# Substitutions in a nanobody designed against ribosomal protein L7ae

The target was 50S ribosomal protein L7ae from Oscillospiraceae.

Target sequence: MKNSKRRWRKVNDRLLNFLGLCRRAGKMKIGCDTVIESVELKNAKLVLLANDISENTKKKVISAISGTTYEILDYSKDELSFALGKTCAVLSVEDEGFAKKLSELISNKGGTLND

Starting nanobody, numbered sequentially along the chain: EVQLVESGGGLVQPGGSLRLSCAASGGISGLIEIGWFRQAPGKEREFVAAIFWSIGFTAYADSVKGRFTISADNSKNTAYLQMNSLKPEDTAVYYCAKEGGFGLDDWGQGTLVTVSS

Backbone model:
């Protein structure tokens, strides 16, 4: 059954589209335990959380990611899961280029970029 | 419906060059969000390069950095992959795909690149 009343963010959402590219490029890990492992292995450059992540999951992730930058996105789990084609409340970005650009997109709406 | 057409593949000797094209039909807007992927025999499809024109971003797999250059002509909805210093391990079918489709994969038919002496 299709959910016709709750429209997901469109293909024109640049941040969600960029997250999709990150996953297809193989630079993303998804899932609470997988992201914690990504941080423990020193692969994660940025950790991103859905805005409706459960408090238990959030506490577990944040306590485990000491020293790694994290952001809470203005996207729900459902929005991220739709954009990524996989159930997602927590993800890690394992590439510095992607992580830098994501942080810039999150903090501003296409303003001046620092390179 | 968006259709993607790859072209420019062929047989080339090691050290040679090829330029691949990915033309998108069916009305992609003035924004080019194209990724290149490749699949060698017996292997999974792997990322090669991407261009995300609207935010000024390009990315490359480590194995091709410095040798491949992605570019786009936004007015023609076409992306290009310039492949220099080709090696036998670059042999694969190369695919372009539109990035940013939520849960949708729009793969082209692919173009074969063979690097062999």

All structures and outcomes reflect a computational model's view of the interface, and none was measured in a laboratory.

## G103W

Binder G103, in CDR3, had no steady target contact. The G103W variant, set against the starting design, was predicted to be an equivalent binder and was not kept. The pose shifted, but the tryptophan only grazed target R23 and L84, probably burying too little surface to help.

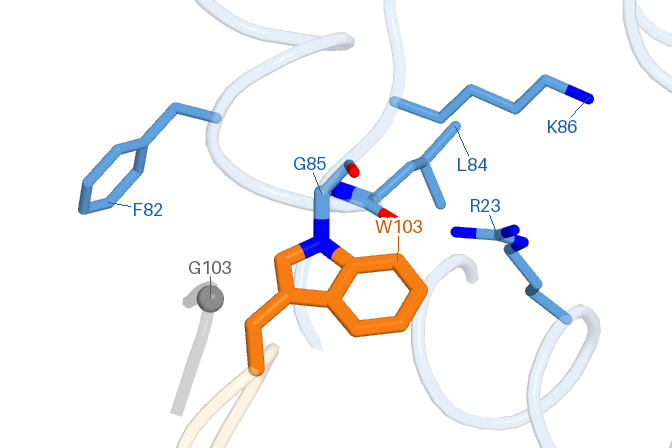
G103W near target R23 and L84, with the old side chain gray, the new one orange and target residues blue. These views use one predicted model apiece and draw its polar contacts as dashes; the text goes by what most predictions agree on, which may be fewer bonds.

## F52R, G101S and L104F

Binder F52, in CDR2, packed against target N17, F18 and L21, while G101 and L104 in CDR3 brushed target V11 and R24, respectively. Predicted binding deteriorated, and no reliable pose emerged. A charged arginine may have suited the largely hydrophobic patch poorly, although the three effects could not be separated.

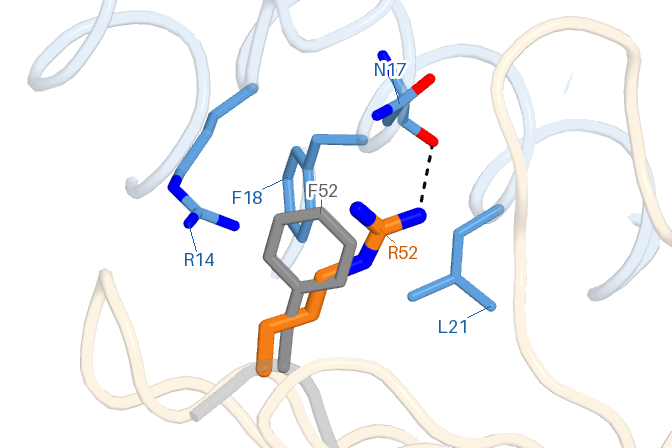
F52R with target N17, F18 and L21.

## I55L, G101R, G103S and D105L

Binder I55, in CDR2, packed against target F18, K101 and L105 and made a backbone hydrogen bond to K101. G101 grazed target V11, while G103 and D105 lacked steady contacts. This variant was expected to come out level with the starting design, which was retained. The leucine at 55 reproduced the isoleucine's contacts, as might be expected of an isomer. Binder R101 reached target F82 and A83 without evident gain, and the other two positions stayed unengaged.

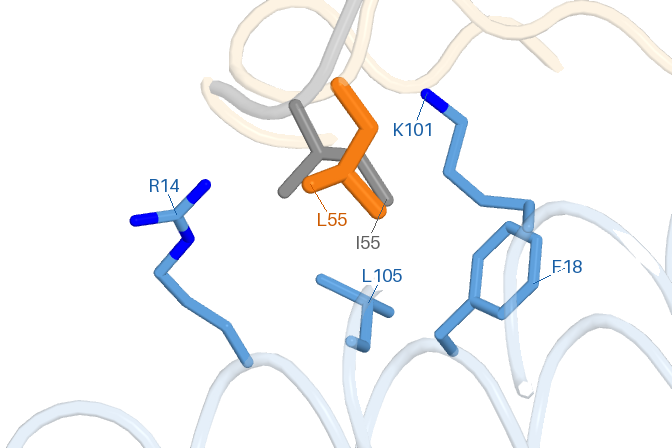
I55L with target F18, K101 and L105.

## F57H

Binder F57, in CDR2, lay against target F18, G97, F98 and K101. Modelled binding by the F57H variant trailed that of the starting design, and it could not be placed with confidence. The smaller, more polar histidine ring was probably a poor partner for the two target phenylalanines.

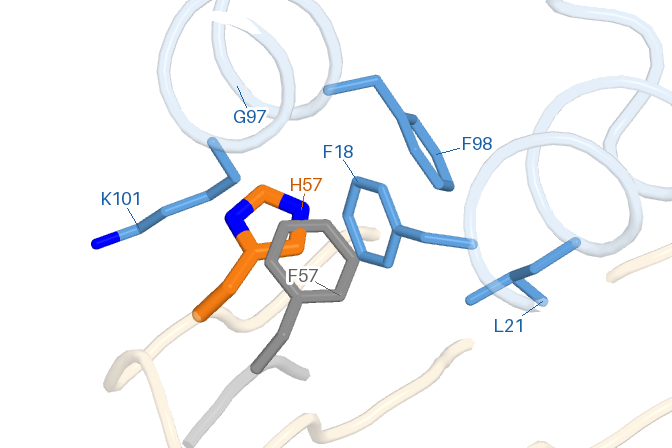
F57H with target F18, G97, F98 and K101.

## D105E

Binder D105, in CDR3, made no consistent contact. D105E gave no change in predicted binding and was set aside. The glutamate kept the charge and likewise did not engage the target.

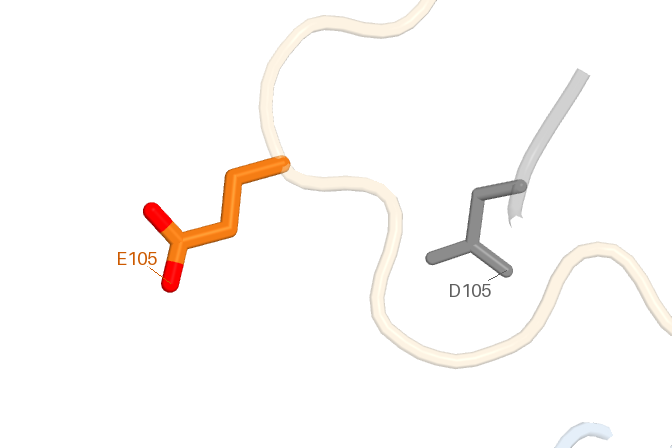
D105E, with the old binder laid onto the new pose and no target residue close enough to draw.

## F52H, F57L, E99D and G100L

Binder F52 and F57 both touched target F18. In CDR3, E99 formed a salt bridge with target R24, and G100 brushed target V11 and N17. With these substitutions, computed affinity fell, and the pose was uncertain. Replacing both phenylalanines may have weakened the hydrophobic contact, and the shorter aspartate may have reached R24 less easily.

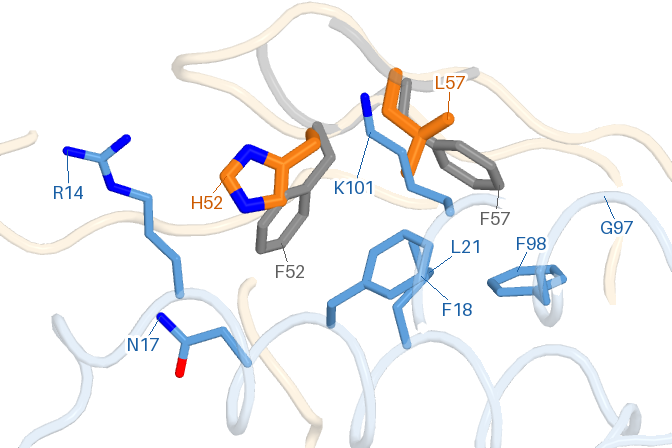
F57L and F52H, laid onto the earlier pose, with target F18, L21 and F98.

## F52M, F57L, E99L and F102I

Besides F52, F57 and the salt-bridging E99, this variant altered binder F102 in CDR3, which rested on target F82 and A83. It was predicted to be a weaker binder than the starting design and had no dependable pose. All four replacements were hydrophobic, suggesting that hydrophobicity alone could not make up for three aromatic rings and a salt bridge.

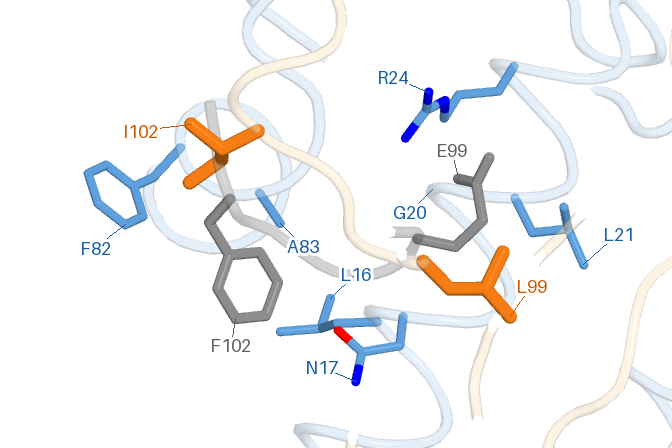
F102I and E99L with target L21, R24, F82 and A83.

## E99M

Here binder E99, the salt-bridge partner of target R24, was replaced alone. Predicted binding held steady, and the starting design remained the best so far. The methionine packed against target L21 and R24, apparently making up for the lost charge pair with nonpolar contact.

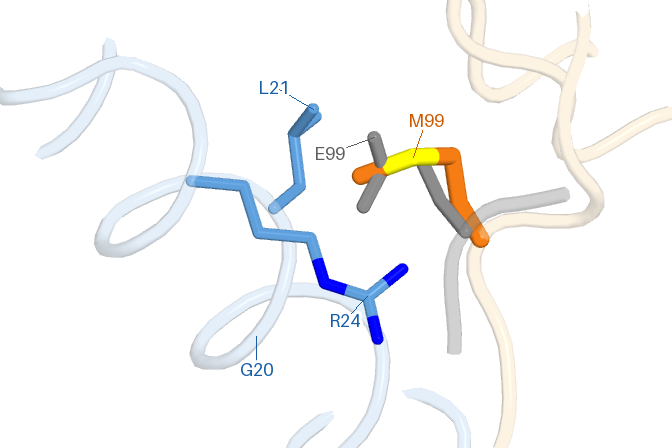
E99M with target G20, L21 and R24.

## I55F, F57M and G100P

Binder I55 and F57 shared target F18 and K101, and G100 lightly touched target V11 and N17. The variant was expected to finish level with the starting design and was not adopted. Binder F55 added contact with target R14, while M57 kept all its predecessor's partners except G97. Backbone hydrogen bonds appeared from binder P100 to target R24 and from binder G101 to target N17, which binder F102 also reached. These gains may have offset the loss of the ring at 57.

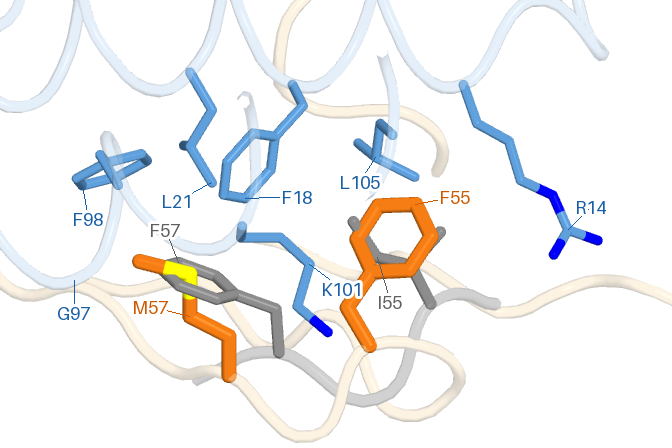
I55F and F57M with target R14, F18, F98 and K101.

## G56R, F57L and F102L

Binder G56, in CDR2, had no steady contact, whereas F57 sat on the patch around target F98 and F102 on target F82 and A83. Computed binding trailed that of the starting design, with no trustworthy pose. Every variant containing F57L had fared this way, consistent with a preference for phenylalanine, although that substitution was never made alone.

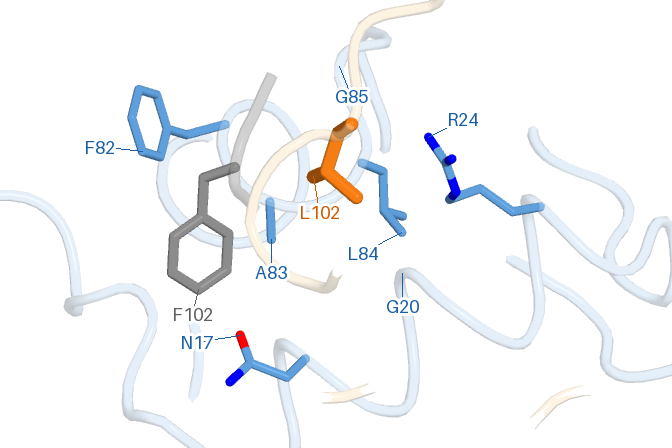
F102L, laid onto the earlier pose, with target R24, F82 and A83.

## F52N, S54D and F102Y

Binder F52 packed against target N17, F18 and L21, S54 in CDR2 grazed target R14, and F102 touched target F82 and A83. The result was a better predicted binder, which became the best design so far. In a shifted pose, binder D54 formed a salt bridge with target R14, Y102 lay against target R24, and E33 gained contact with target L21. Binder N52 had no steady contact, so the ring there had been dispensable in this combination. The new charge pair plausibly helped, but no variant isolated it.

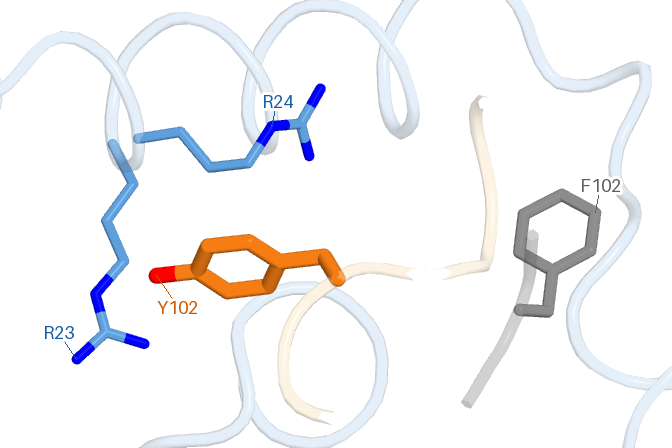
F102Y with target R23 and R24, the old binder laid onto the new pose.

## F57M

Binder F57 still contacted target F18, G97, F98 and K101. With F57M, predicted affinity fell sharply, and no reliable pose remained. Methionine had been tolerated earlier alongside I55F and G100P, when F52 was still present. Without those neighboring rings, the contact with target F18 may have depended more heavily on F57.

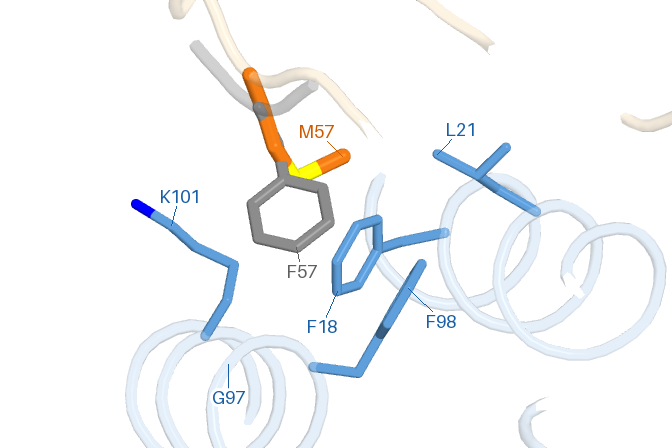
F57M, laid onto the earlier pose, with target F18, F98 and K101.

## I55W, F57Y and Y102D

Binder I55 touched target R14, F18, K101 and L105, F57 occupied the adjoining patch, and Y102 lay on target R24. Set against the best design so far, this variant was modelled as a much weaker binder, with an uncertain pose. The tryptophan and the tyrosine hydroxyl could have crowded the surface around target F18, while the aspartate removed a ring from CDR3.

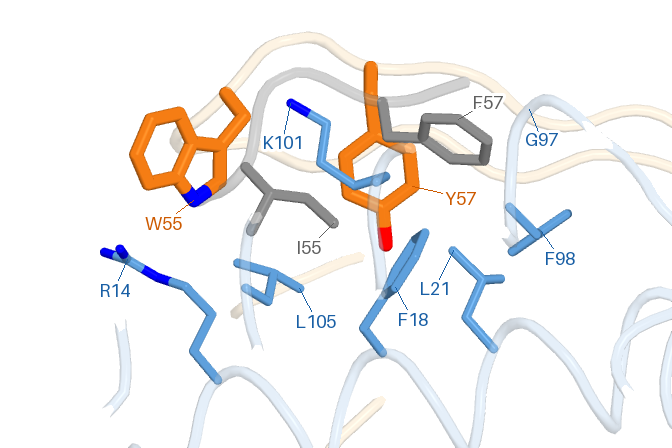
I55W and F57Y, laid onto the earlier pose, with target F18, F98, K101 and L105.

## I55V

Binder I55 was then changed alone, from a state with the same four target partners and a backbone hydrogen bond to target K101. Predicted binding improved, and I55V was carried forward. Valine retained all these contacts, so they did not explain the gain. Its smaller size may have allowed an easier fit.

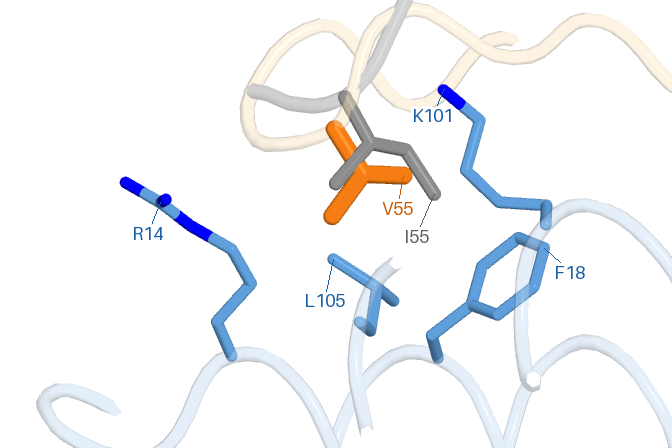
I55V with target R14, F18, K101 and L105.

## E33I, G56D, G100R and G103D

Binder E33, in CDR1, touched target L21 and formed a salt bridge with target R24. G56 grazed target K101, and G100 and G103 had no steady contacts. The variant was expected to come out ahead of the best design so far and replaced it. Binder I33 kept the L21 contact, while D103 formed salt bridges with target R23 and R24. D56 still only grazed K101, and R100 stayed unengaged. Binder Y102 gained target N17, and framework F47 lost target L21 and R24. The set may have worked by putting a nonpolar group against the leucine and moving negative charge to where it reached both arginines.

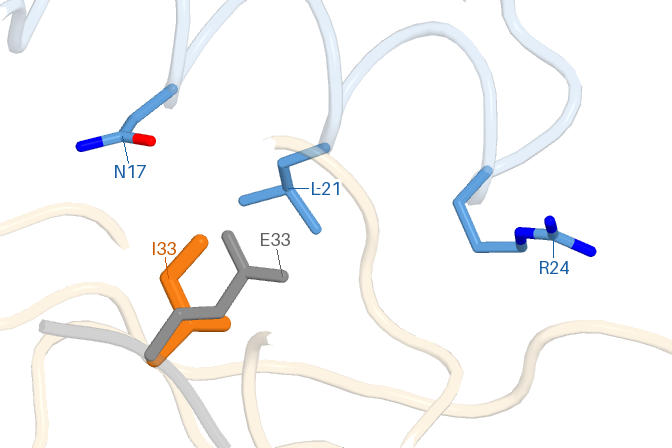
E33I with target N17, L21 and R24.

## W53F, E99M and L104Q

Binder W53 in CDR2 and, by now, E99 lacked steady contacts, while L104 packed against target R24. Modelled binding surpassed that of the best design so far, and all three substitutions were kept. The pose shifted, with binder M99 packing against target L21 and R24, Q104 hydrogen bonding to R24, and F53 remaining unengaged. Binder F47 regained L21 and R24, and A50 gained L21, although Y102 lost target D13, L16 and N17. Unlike in the starting design, E99M cost no salt bridge here, so its packing may have been a net gain.

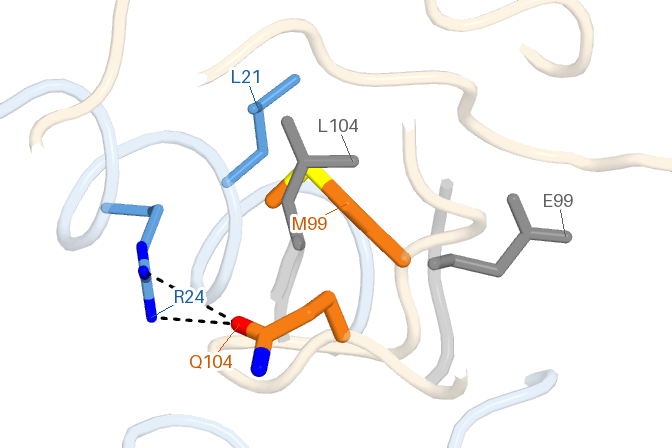
L104Q and E99M with target L21 and R24.

## L31I, I32P and Q104A

In CDR1, binder L31 had no steady contact and I32 brushed target N17, while Q104 hydrogen bonded to target R24. There was no appreciable change in predicted binding, and the variant was not kept. None of the new residues engaged the target steadily. Binder A59 gained target L21, and D54 lost its salt bridge with target R14, suggesting that neither this bridge nor the Q104 hydrogen bond was essential.

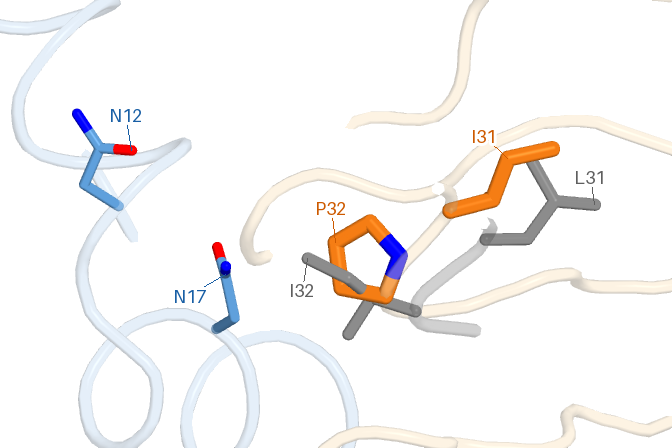
I32P and L31I with target N12 and N17.

## D54K, V55Q, A59M and G101S

Binder D54 paired with target R14, V55 packed against target R14, F18 and L105, A59 in CDR2 touched target F98, and the G101 backbone hydrogen bonded to target N17. With these substitutions, computed affinity fell steeply, no credible pose was found, and the variant was dropped. Lysine beside an arginine and glutamine on a hydrophobic patch were both plausible causes, though neither was isolated.

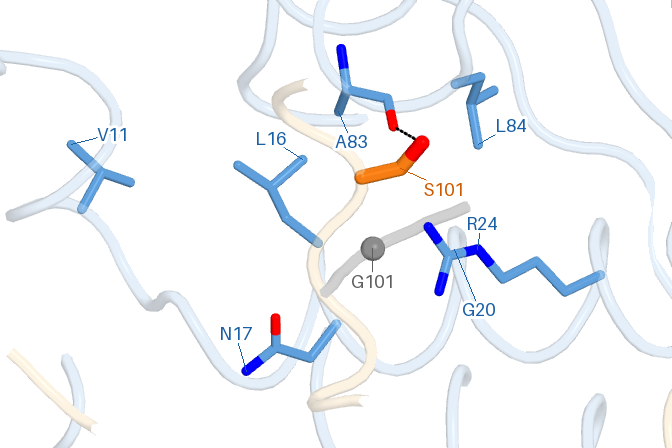
G101S with target N17, G20 and R24.

## Final design and target preferences

The best design overall carried E33I, F52N, W53F, S54D, I55V, G56D, E99M, G100R, F102Y, G103D and L104Q. It had a confidently modelled interface and was predicted to bind far better than the starting design.

Final sequence: EVQLVESGGGLVQPGGSLRLSCAASGGISGLIIIGWFRQAPGKEREFVAAINFDVDFTAYADSVKGRFTISADNSKNTAYLQMNSLKPEDTAVYYCAKMRGYDQDDWGQGTLVTVSS

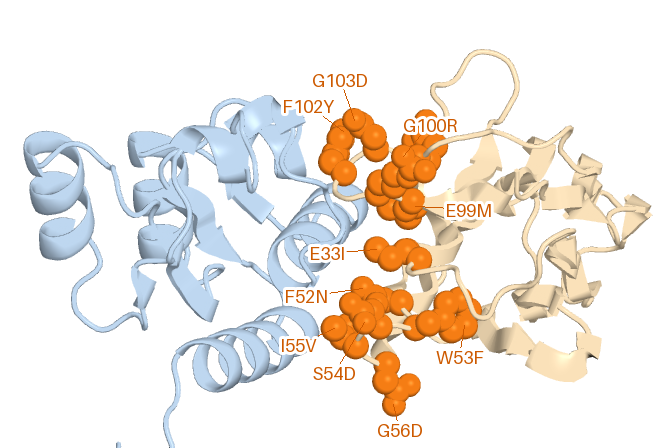
The final complex, with the target pale blue, the binder pale orange and the substituted side chains as orange spheres.

The predictions favored nonpolar coverage of the target's helical face. Binder F57 covered target F18, G97, F98 and K101, with A59 also on F98, and both single replacements of F57 lowered predicted binding. At binder position 55, compact valine was preferred to isoleucine against target R14, F18 and L105, while the backbone hydrogen bonded to target K101. Binder I33, F47, A50 and M99 surrounded target L21.

Target R24 was met by the hydrophobic and aromatic side chains of binder F37, F47, M99 and Y102, and by a hydrogen bond from Q104. Y102 also packed against target R23 and L84 and made a backbone hydrogen bond with A83, while the binder's G101 backbone bonded to target N17. Acidic residues suited the basic surroundings, with binder D54 pairing with target R14 and framework D62 with target K27. Individual salt bridges seemed less critical, and those of binder D103 were not among the final contacts.

The predictions argued most clearly against replacing binder F57. On weaker evidence from combined substitutions, they also disfavored lysine at 54, tryptophan or glutamine at 55, serine at 101 and a nonaromatic residue at 102.